Engineer: The target is a RimJ/RimL family protein N-acetyltransferase from Nocardioides aurantiacus.

Target sequence: MADLDGVPWPPAPIRTPRLLLRRPAASDRDGVIELLCSEAATRYLGGPQSRADLSLTLPQGPTGRPGVFTIEANRQFVGTVSFDRRDASRPGHVRASGLEIEVSYAVLPDELGNGYGAEALAGALGWVAQVMPREPVVLCTQTANRASMRVAEQAGFLEVARFEEFDAEQWFGVRQPEGATA

Starting binder: MDELEKEILELAKKYLKISPFLALFIISKILDELEKDPELREKAKRIREKVYEYFKKHVPSGIMGVIAFFY

The two are predicted to dock like this:
Amino acid sequence: MADLDGVPWPPAPIRTPRLLLRRPAASDRDGVIELLCSEAATRYLGGPQSRADLSLTLPQGPTGRPGVFTIEANRQFVGTVSFDRRDASRPGHVRASGLEIEVSYAVLPDELGNGYGAEALAGALGWVAQVMPREPVVLCTQTANRASMRVAEQAGFLEVARFEEFDAEQWFGVRQPEGATA
Amino acid sequence: MDELEKEILELAKKYLKISPFLALFIISKILDELEKDPELREKAKRIREKVYEYFKKHVPSGIMGVIAFFY
């Protein structure tokens, strides 16, 4: 059962000025390996992985799980952006029942200076606001990852908590749906 | 309780401590083989989702987004 109940999957690709957010394809595998092998892209995700190990262990193609997009620019893999429901047993929630829509993204290091992360996140949030208009969206990243916090703030996330998880202090923010005012 | 499910979840827990990608590789190989048997296919799909939910509890969201690509 998809964690994005009631949302047709896959959606039409999401277009931004420079990016296409599309369903994953088997041809993305090499880009994902490059992403996971990148020290810069994984600095706050446990560090880079061995290319040889990933080549042996990653499946040949995606499973089609709802919520996962490839970020593409100029017909090239740039990274991923994904939505899932935040597990209720983890810290960091904006409602008692948990299970908030959570977004995460990762972008190749050659693209980090181009604003693609921020642009991709904004496009994805625009889409989720259309298909799940009453859902807040949450994002969690290490406080050491200042670039990620800046991108989240630019996309309208406001900090609601900090806590220890995975041996690091985490920043936890929420983006309220449009029309939700205090 | 399904003993096969329990053993696969324990394997997932064990290998996740080493690497989420190693865990993904090993568990996916087992589940892919089980899915070839029509009598086990639905059970294997349920176990896959339970392993996925276990990962969501114990893997940082940024890594979980990449795991969701393949799993």
């Amino acid at each position: 059962m998809a964690d994005l109940d009631g949302v047709p999957w896959p959606p039409a690709p999401i277009r931004t000025p420079r990016l296409l957010l599309r369903r994953p394809a088997a041809s993305d595998r090499d880009g994902v390996i490059e992403l996971l092998c990148s020290e810069a892209a994984t600095r706050y995700l446990g560090g880079p992985q061995s290319r040889a190990d990933l080549s042996l262990t990653l499946p040949q193609g995606p499973t089609g799980r709802p919520g996962v997009f490839t970020i593409e620019a100029n017909r090239q893999f740039v990274g991923t952006v994904s939505f899932d429901r935040r597990d209720a047993s983890r810290p960091g929630h904006v409602r008692a029942s948990g299970l908030e829509i959570e977004v995460s993204y990762a972008v190749l290091p050659d693209e980090l200076g181009n604003g693609y992360g921020a642009e991709a996140l904004a496009g994805a949030l625009g889409w989720v606001a259309q298909v799940m208009p009453r859902e807040p969206v949450v994002l969690c990243t290490q406080t050491a990852n200042r670039a990620s916090m800046r991108v989240a703030e630019q996309a309208g996330f406001l900090e609601v908590a900090r806590f220890e998880e995975f041996d690091a202090e985490q920043w936890f923010g929420v983006r309220q749906p449009e029309g939700a005012t205090a | 309780m399904d003993e096969l499910e329990k053993e696969i979840l324990e394997l997932a827990k064990k290998y996740l401590k080493i690497s989420p990608f190693l865990a993904l590789f090993i568990i996916s190989k087992i589940l892919d083989e089980l899915e070839k048997d029509p009598e086990l296919r639905e059970k294997a799909k349920r176990i896959r989702e339970k392993v996925y939910e276990y990962f969501k509890k114990h893997v940082p969201s940024g890594i979980m987004g990449v795991i969701a690509f393949f799993y």

Analyst: Every structure and binding outcome discussed here is a computed prediction, not a measurement.

Engineer: The first variant is F21L+F69I. The binder's F21 rests against the target's L36, Q49, L54 and L58. F69 packs against target P24, D28, V32, P62, V68 and T80, and hydrogen bonds to T63, backbone to backbone. What happens?

Analyst: It comes out level with the starting design, which stays the baseline. L21 keeps target L36 and Q49, while I69 keeps P24, V68, T80 and the backbone bond. Smaller hydrophobic side chains seem sufficient at both positions.

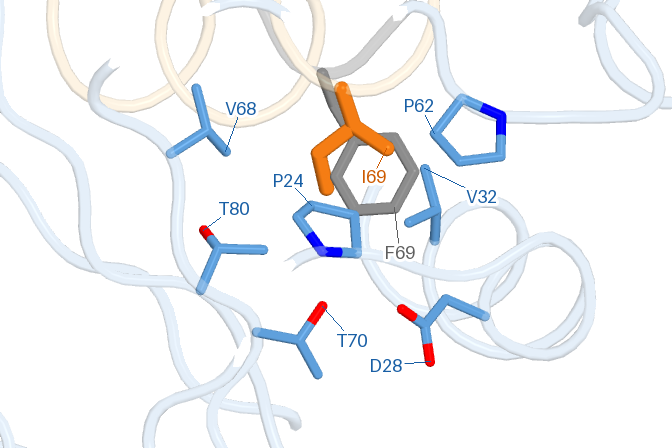
F69I near target P24, V68 and T80, with the old side chain gray, the new one orange and target residues blue. In every panel, a dashed line is a polar contact in that particular model; a bond that most other predictions lack is treated as absent in the text.

Engineer: And Y52D+K56W? In the binder's third helix, Y52 lies against target R65 and hydrogen bonds to D84. K56 forms a salt bridge with target D84 and bonds to the R85 backbone.

Analyst: This variant is predicted to bind more weakly. D52 has no lasting contact, W56 only grazes the target, and the salt bridge from binder E49 to target R65 disappears. Trading a positive charge for a negative one near the target's acidic D84 probably hurts.

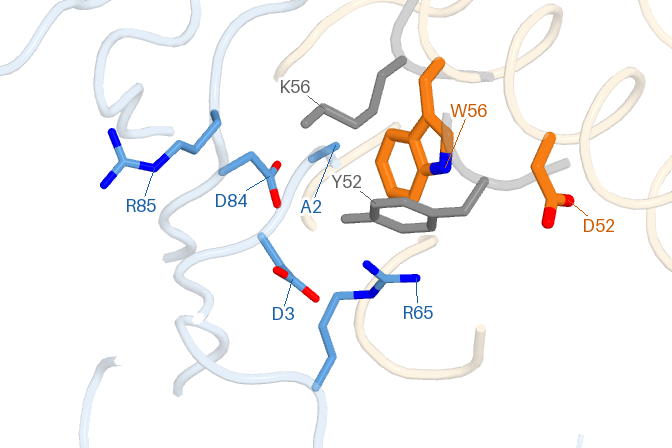
Y52D and K56W with target R65, D84 and R85.

Engineer: Next is S19N+F25L+Y52N. Loop residue S19 brushes target Q49, F25 in the second helix sits on target T57, and Y52 spans target R65 and D84.

Analyst: It comes out far behind in the prediction. N19 still only brushes Q49, and L25 covers T57 and L58, but N52 loses hold of the target and binder E49 again loses its salt bridge. Even an uncharged replacement may be too short at 52, though the substitutions cannot be separated.

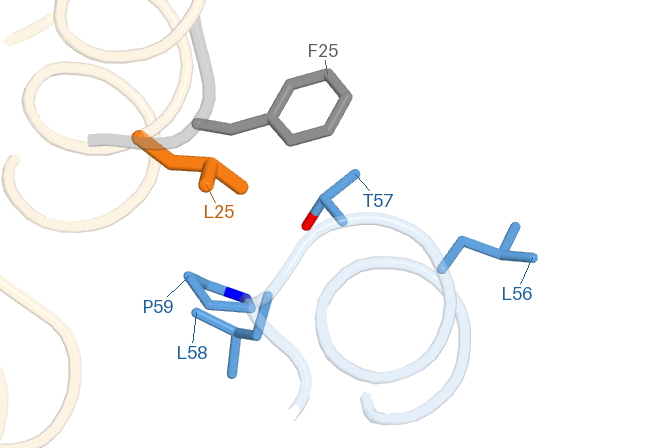
F25L beside target L56, T57, L58 and P59.

Engineer: What about E53I+G62V? Binder E53 sits near the like charge of target D87, and G62, in the fourth helix, is just within reach of target L45 and S104.

Analyst: The prediction is essentially unchanged. I53 removes the charge and V62 packs against L45, but binder F21 and F70 shed some contacts. Gains and losses may cancel.

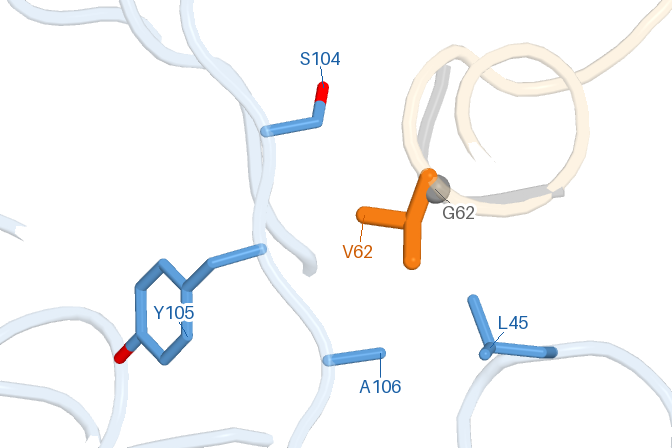
G62V with target L45, S104, Y105 and A106.

Engineer: Now K57Y+I63D. Binder K57 leans on target D87, and I63 on target L45.

Analyst: Predicted binding is much weaker, and no reliable binding arrangement emerges, so there are no new contacts to read. A carboxylate against leucine is plausibly costly, as is losing a positive charge beside D87.

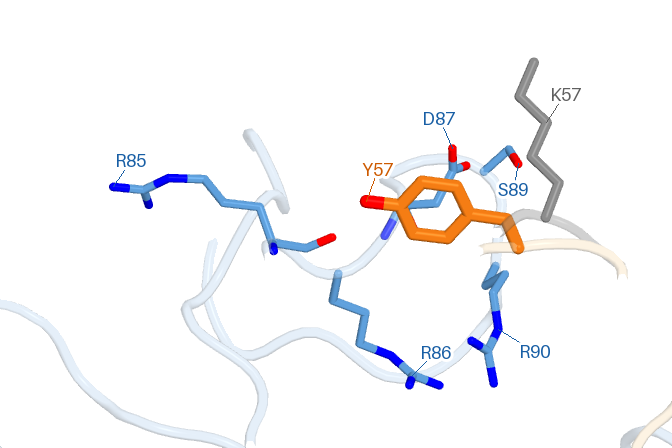
K57Y laid onto the baseline's pose, near target R86, D87 and R90.

Engineer: How does P60L+A68V+F70I fare? Loop residue P60 touches target F166, and A68 grazes target T63, R65 and V68. F70, in the fourth helix, nestles among target R29, V32, L58, P59 and G61.

Analyst: Far behind the baseline, with the prediction unable to place the binder confidently. Losing the broad ring at 70 is one candidate cause, and adding branched residues that fit a helix less well is another.

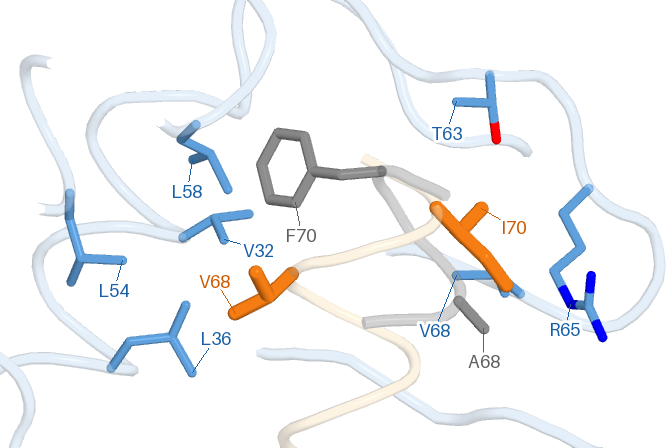
F70I and A68V with target V32, L58, T63, R65 and V68.

Engineer: Take K56M+F70L. These replace the lysine paired with target D84 and the ring lying between target V32 and P59.

Analyst: It is predicted to bind much more weakly. M56 touches D84 without the salt bridge, and L70 retains only target L58 and P59. Binder residues 69 and 71 also lose their backbone bonds to target T63 and R65, suggesting that the ring helps seat the binder's tail.

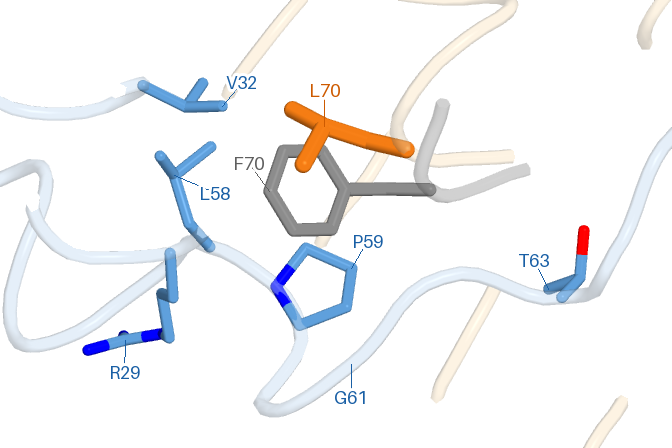
F70L with target R29, V32, L58, P59 and G61.

Engineer: Then F25W+Y52D+F70D. F25 contacts target T57, Y52 contacts target R65 and D84, and F70 covers the patch around target L58.

Analyst: This one falls far behind in the prediction, and the binder shifts position. W25 reaches target L56 as well as T57, and D52 makes no stable contact. D70 leaves the patch for a salt bridge with target R65 and hydrogen bonds to T63. These polar contacts apparently cannot repay the packing lost at 52 and 70.

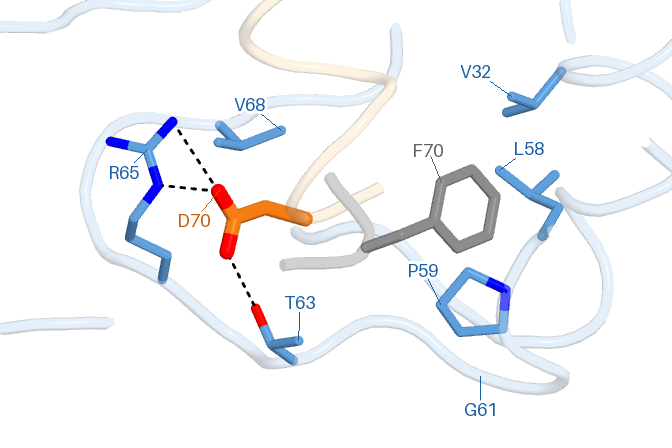
F70D with target L58, P59, T63 and R65.

Engineer: What of Y52T+I63V? The tyrosine reaches target R65 and D84, and the isoleucine meets target L45.

Analyst: It comes out behind in the prediction. V63 still meets L45, but T52 has no persistent partner, and binder E49 loses target R65 once more. That accompanies aspartate, asparagine and threonine at 52 alike, so the ring may hold the arginine in place for pairing.

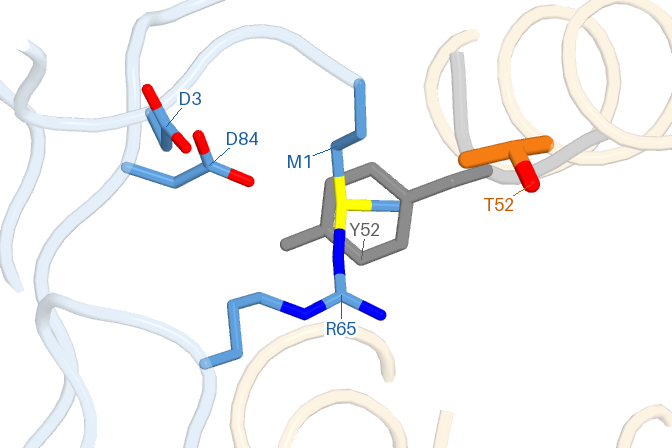
Y52T with target R65 and D84.

Engineer: Consider S19K+E53R+F70M. S19 skims target Q49, E53 is close to target D87, and F70 extends from target R29 and V32 to G61.

Analyst: Weaker binding is predicted. K19 only skims target D53, and R53 forms no lasting pair with D87 despite its opposite charge. M70, like leucine, keeps just target L58 and P59, so hydrophobicity without a ring's breadth seems insufficient there.

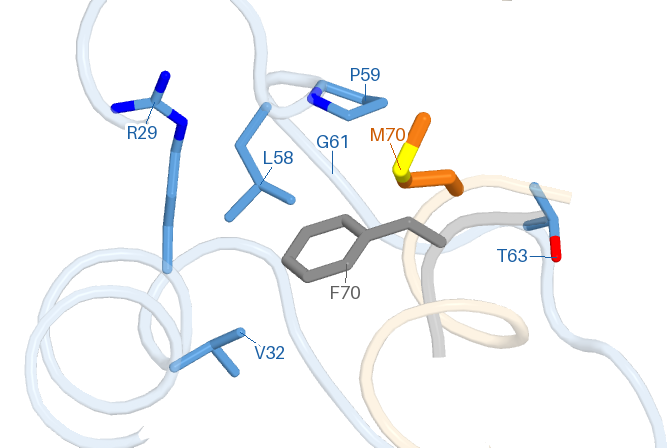
F70M with target V32, L58, P59 and G61.

Engineer: And K56H+V59S+F69M? K56 pairs with target D84, loop residue V59 lightly touches target R90 and F166, and F69 fills the site around target P24, V68 and T80.

Analyst: The prediction puts it on a par with the baseline. H56 hydrogen bonds to D84, although binder Y52 loses its own bond there. S59 remains peripheral, and M69 preserves most of the packing. A hydrogen bond from 56 may be able to stand in for the salt bridge.

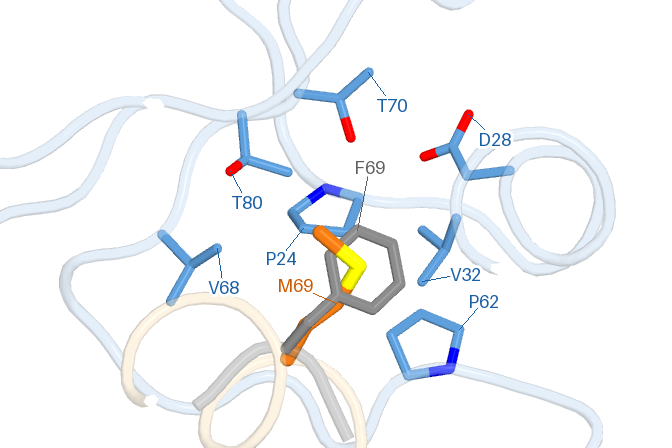
F69M with target P24, V32, V68 and T80.

Engineer: Next, F25Q+P60A+F69I. The old residues lie against target T57, target F166 and the target's P24 site, respectively.

Analyst: There is no real change in predicted binding. Q25 keeps T57, A60 keeps F166, and I69 packs against target P24, P62 and V68 with its backbone bond intact. None of these contacts appears to require the original ring.

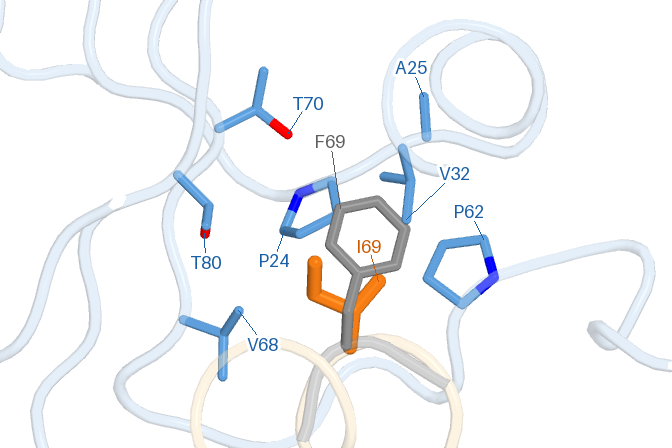
F69I with target P24, P62 and V68.

Engineer: How about F21I+K57R+Y71N? F21 covers target L36, Q49, L54 and L58, and K57 touches target D87. The terminal Y71 bonds to target R65 through its backbone.

Analyst: It comes out about even in the prediction. I21 makes only glancing contact, while R57 gains a salt bridge with D87, possibly offsetting that. N71 keeps the backbone bond, which needs no particular side chain.

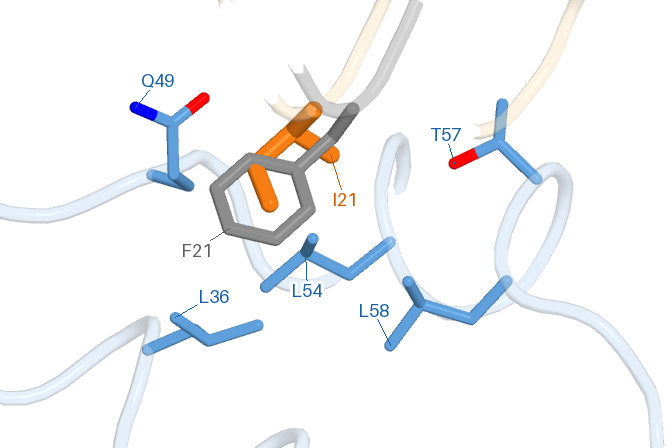
F21I with target L36, Q49, L54 and L58.

Engineer: Now S61Y+F70D. At the start of the fourth helix, S61 hydrogen bonds to target R90 and E102, and through its backbone to S104. F70 rests on the patch around target L58.

Analyst: Binding is predicted to be far weaker, with no dependable docking arrangement. Tyrosine is probably too bulky for the serine's polar niche, but aspartate at 70 was also part of an earlier large drop, so the blame is uncertain.

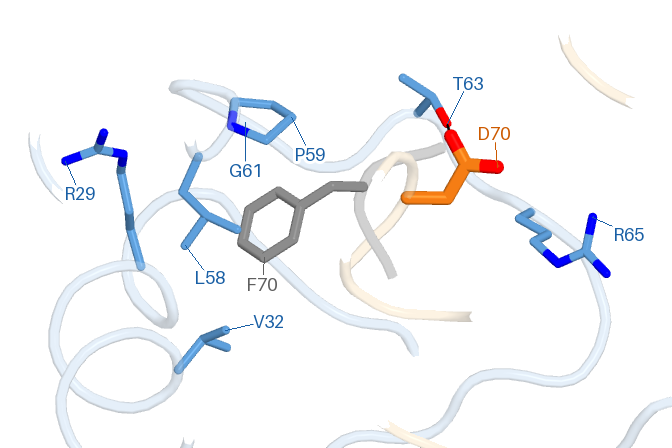
F70D with target V32, L58, P59 and R65.

Engineer: What does F69I+Y71F do? F69 occupies the target's P24 site, and Y71 contributes a backbone bond to target R65.

Analyst: It comes out ahead in the prediction and becomes the baseline. I69 packs against target P24, P62 and V68, and both positions keep their backbone bonds. Binder L24 gains packing on target P59 and Y52 on D84, while F70 loses R29. Earlier variants containing F69I were level, so removing the hydroxyl at 71 may help, but the contacts offer no clear explanation.

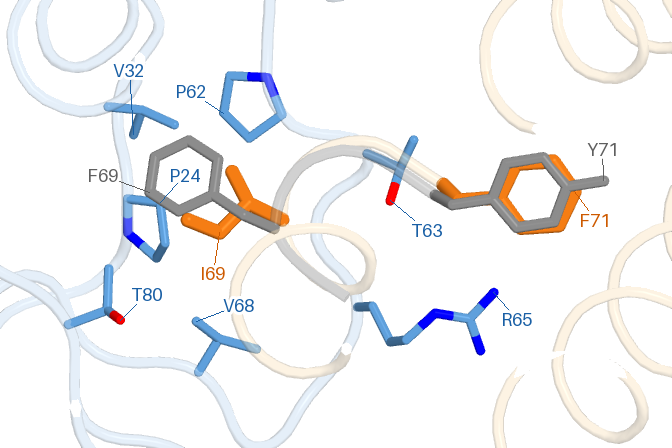
F69I and Y71F with target P24, P62, T63, R65 and V68.

Engineer: On that baseline, take S19N+F70Y+F71L. S19 now has no regular partner, F70 contacts target V32, L58, P59 and G61, and F71 has the backbone bond to target R65.

Analyst: This variant is predicted to bind more tightly, and all its substitutions carry into the new baseline. N19 hydrogen bonds to target Q49. Y70 gives up V32 but holds L58, P59 and G61, and L71 keeps the backbone bond. Adding a hydrogen bond while preserving the ring at 70 may explain it, though no substitution is isolated, and N19 made no such bond alongside F25L+Y52N.

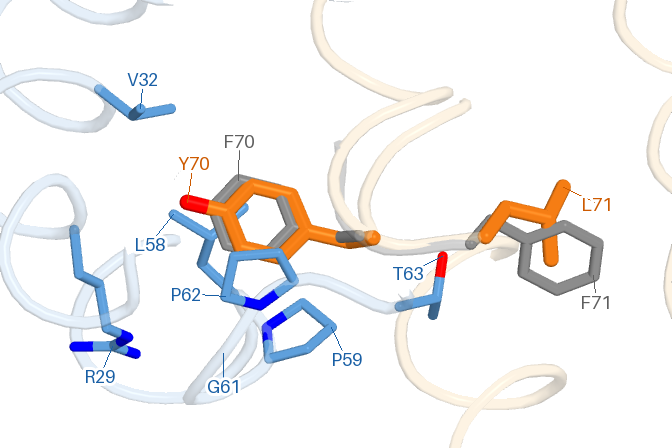
F70Y and F71L with target L58, P59, G61 and T63.

Engineer: From there, Y52H+I63L? Y52 packs against target R65 and D84 and hydrogen bonds to the latter, while I63 sits on target L45.

Analyst: It ties with the baseline in the prediction. H52 keeps the R65 packing and the D84 bond, and L63 just grazes target L36 and L45. Histidine offers a flat ring with a hydrogen bond donor, which likely lets it do tyrosine's job.

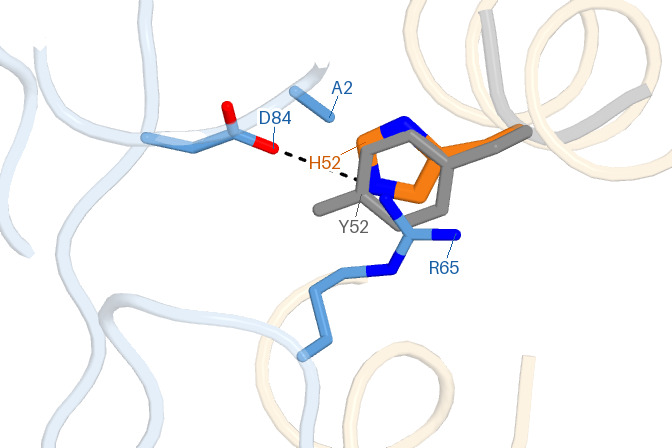
Y52H with target R65 and D84.

Engineer: And I30A+Y52H+V66I? Binder I30 has no consistent target contact, Y52 links target R65 and D84, and V66 packs against target L36.

Analyst: Predicted binding stays about the same, so the baseline stands. A30 remains out of contact, H52 again engages both partners, and I66 still meets L36. The extra carbon at 66 seems to fit without adding anything.

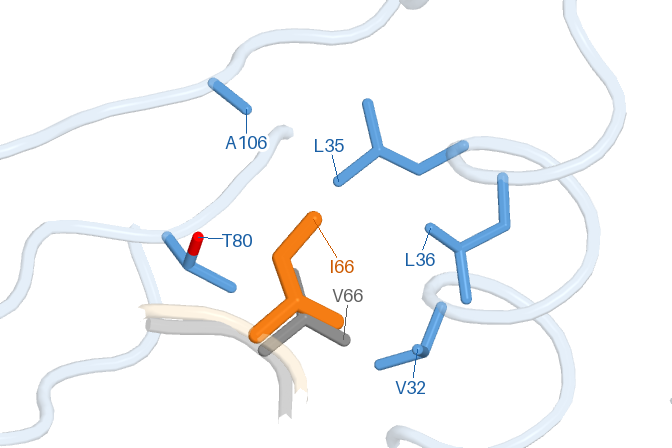
V66I with target V32, L35, L36 and A106.

Engineer: Which design is best overall?

Analyst: The one carrying S19N+F69I+F70Y+Y71L relative to the start. It comes out far ahead of the starting design in the prediction, with a confidently modelled interface.

Final binder: MDELEKEILELAKKYLKINPFLALFIISKILDELEKDPELREKAKRIREKVYEYFKKHVPSGIMGVIAIYL

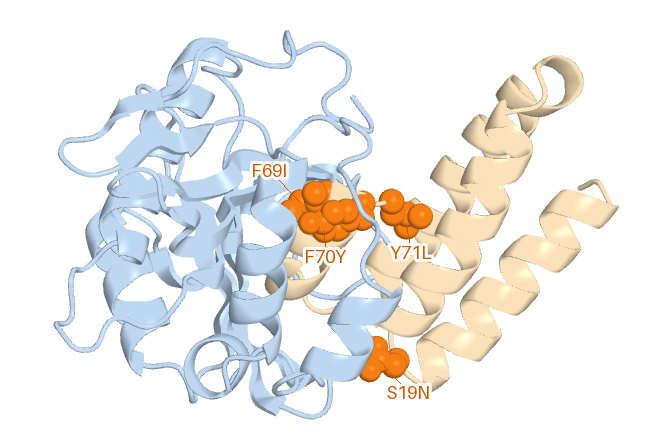
The final complex, with the target pale blue, the binder pale orange and side chains that differ from the start as orange spheres.

Engineer: So what does this target want from a binder?

Analyst: The predictions favor rings at two binder positions: phenylalanine or tyrosine at 70, against target L58, P59 and G61, and tyrosine or histidine at 52, linking target R65 and D84. They also favor lysine or histidine at 56 for target D84, and lysine or arginine at 57 for target D87. The best design keeps serine at 61 bonded to target R90 and E102, and adds asparagine at 19 for target Q49.

Hydrophobic side chains suit binder positions 21, 63, 66 and 69, with latitude in shape. The backbone at 69 and 71 bonds to target T63 and R65, and the leading designs have a nonpolar side chain at 71.

The predictions disfavor short polar residues at 52 and nonaromatic ones at 70. Aspartate at 63, tyrosine at 61 and side chains at 56 that fail to bond with target D84 also look risky. Every variant combines substitutions, so each of these preferences remains an inference.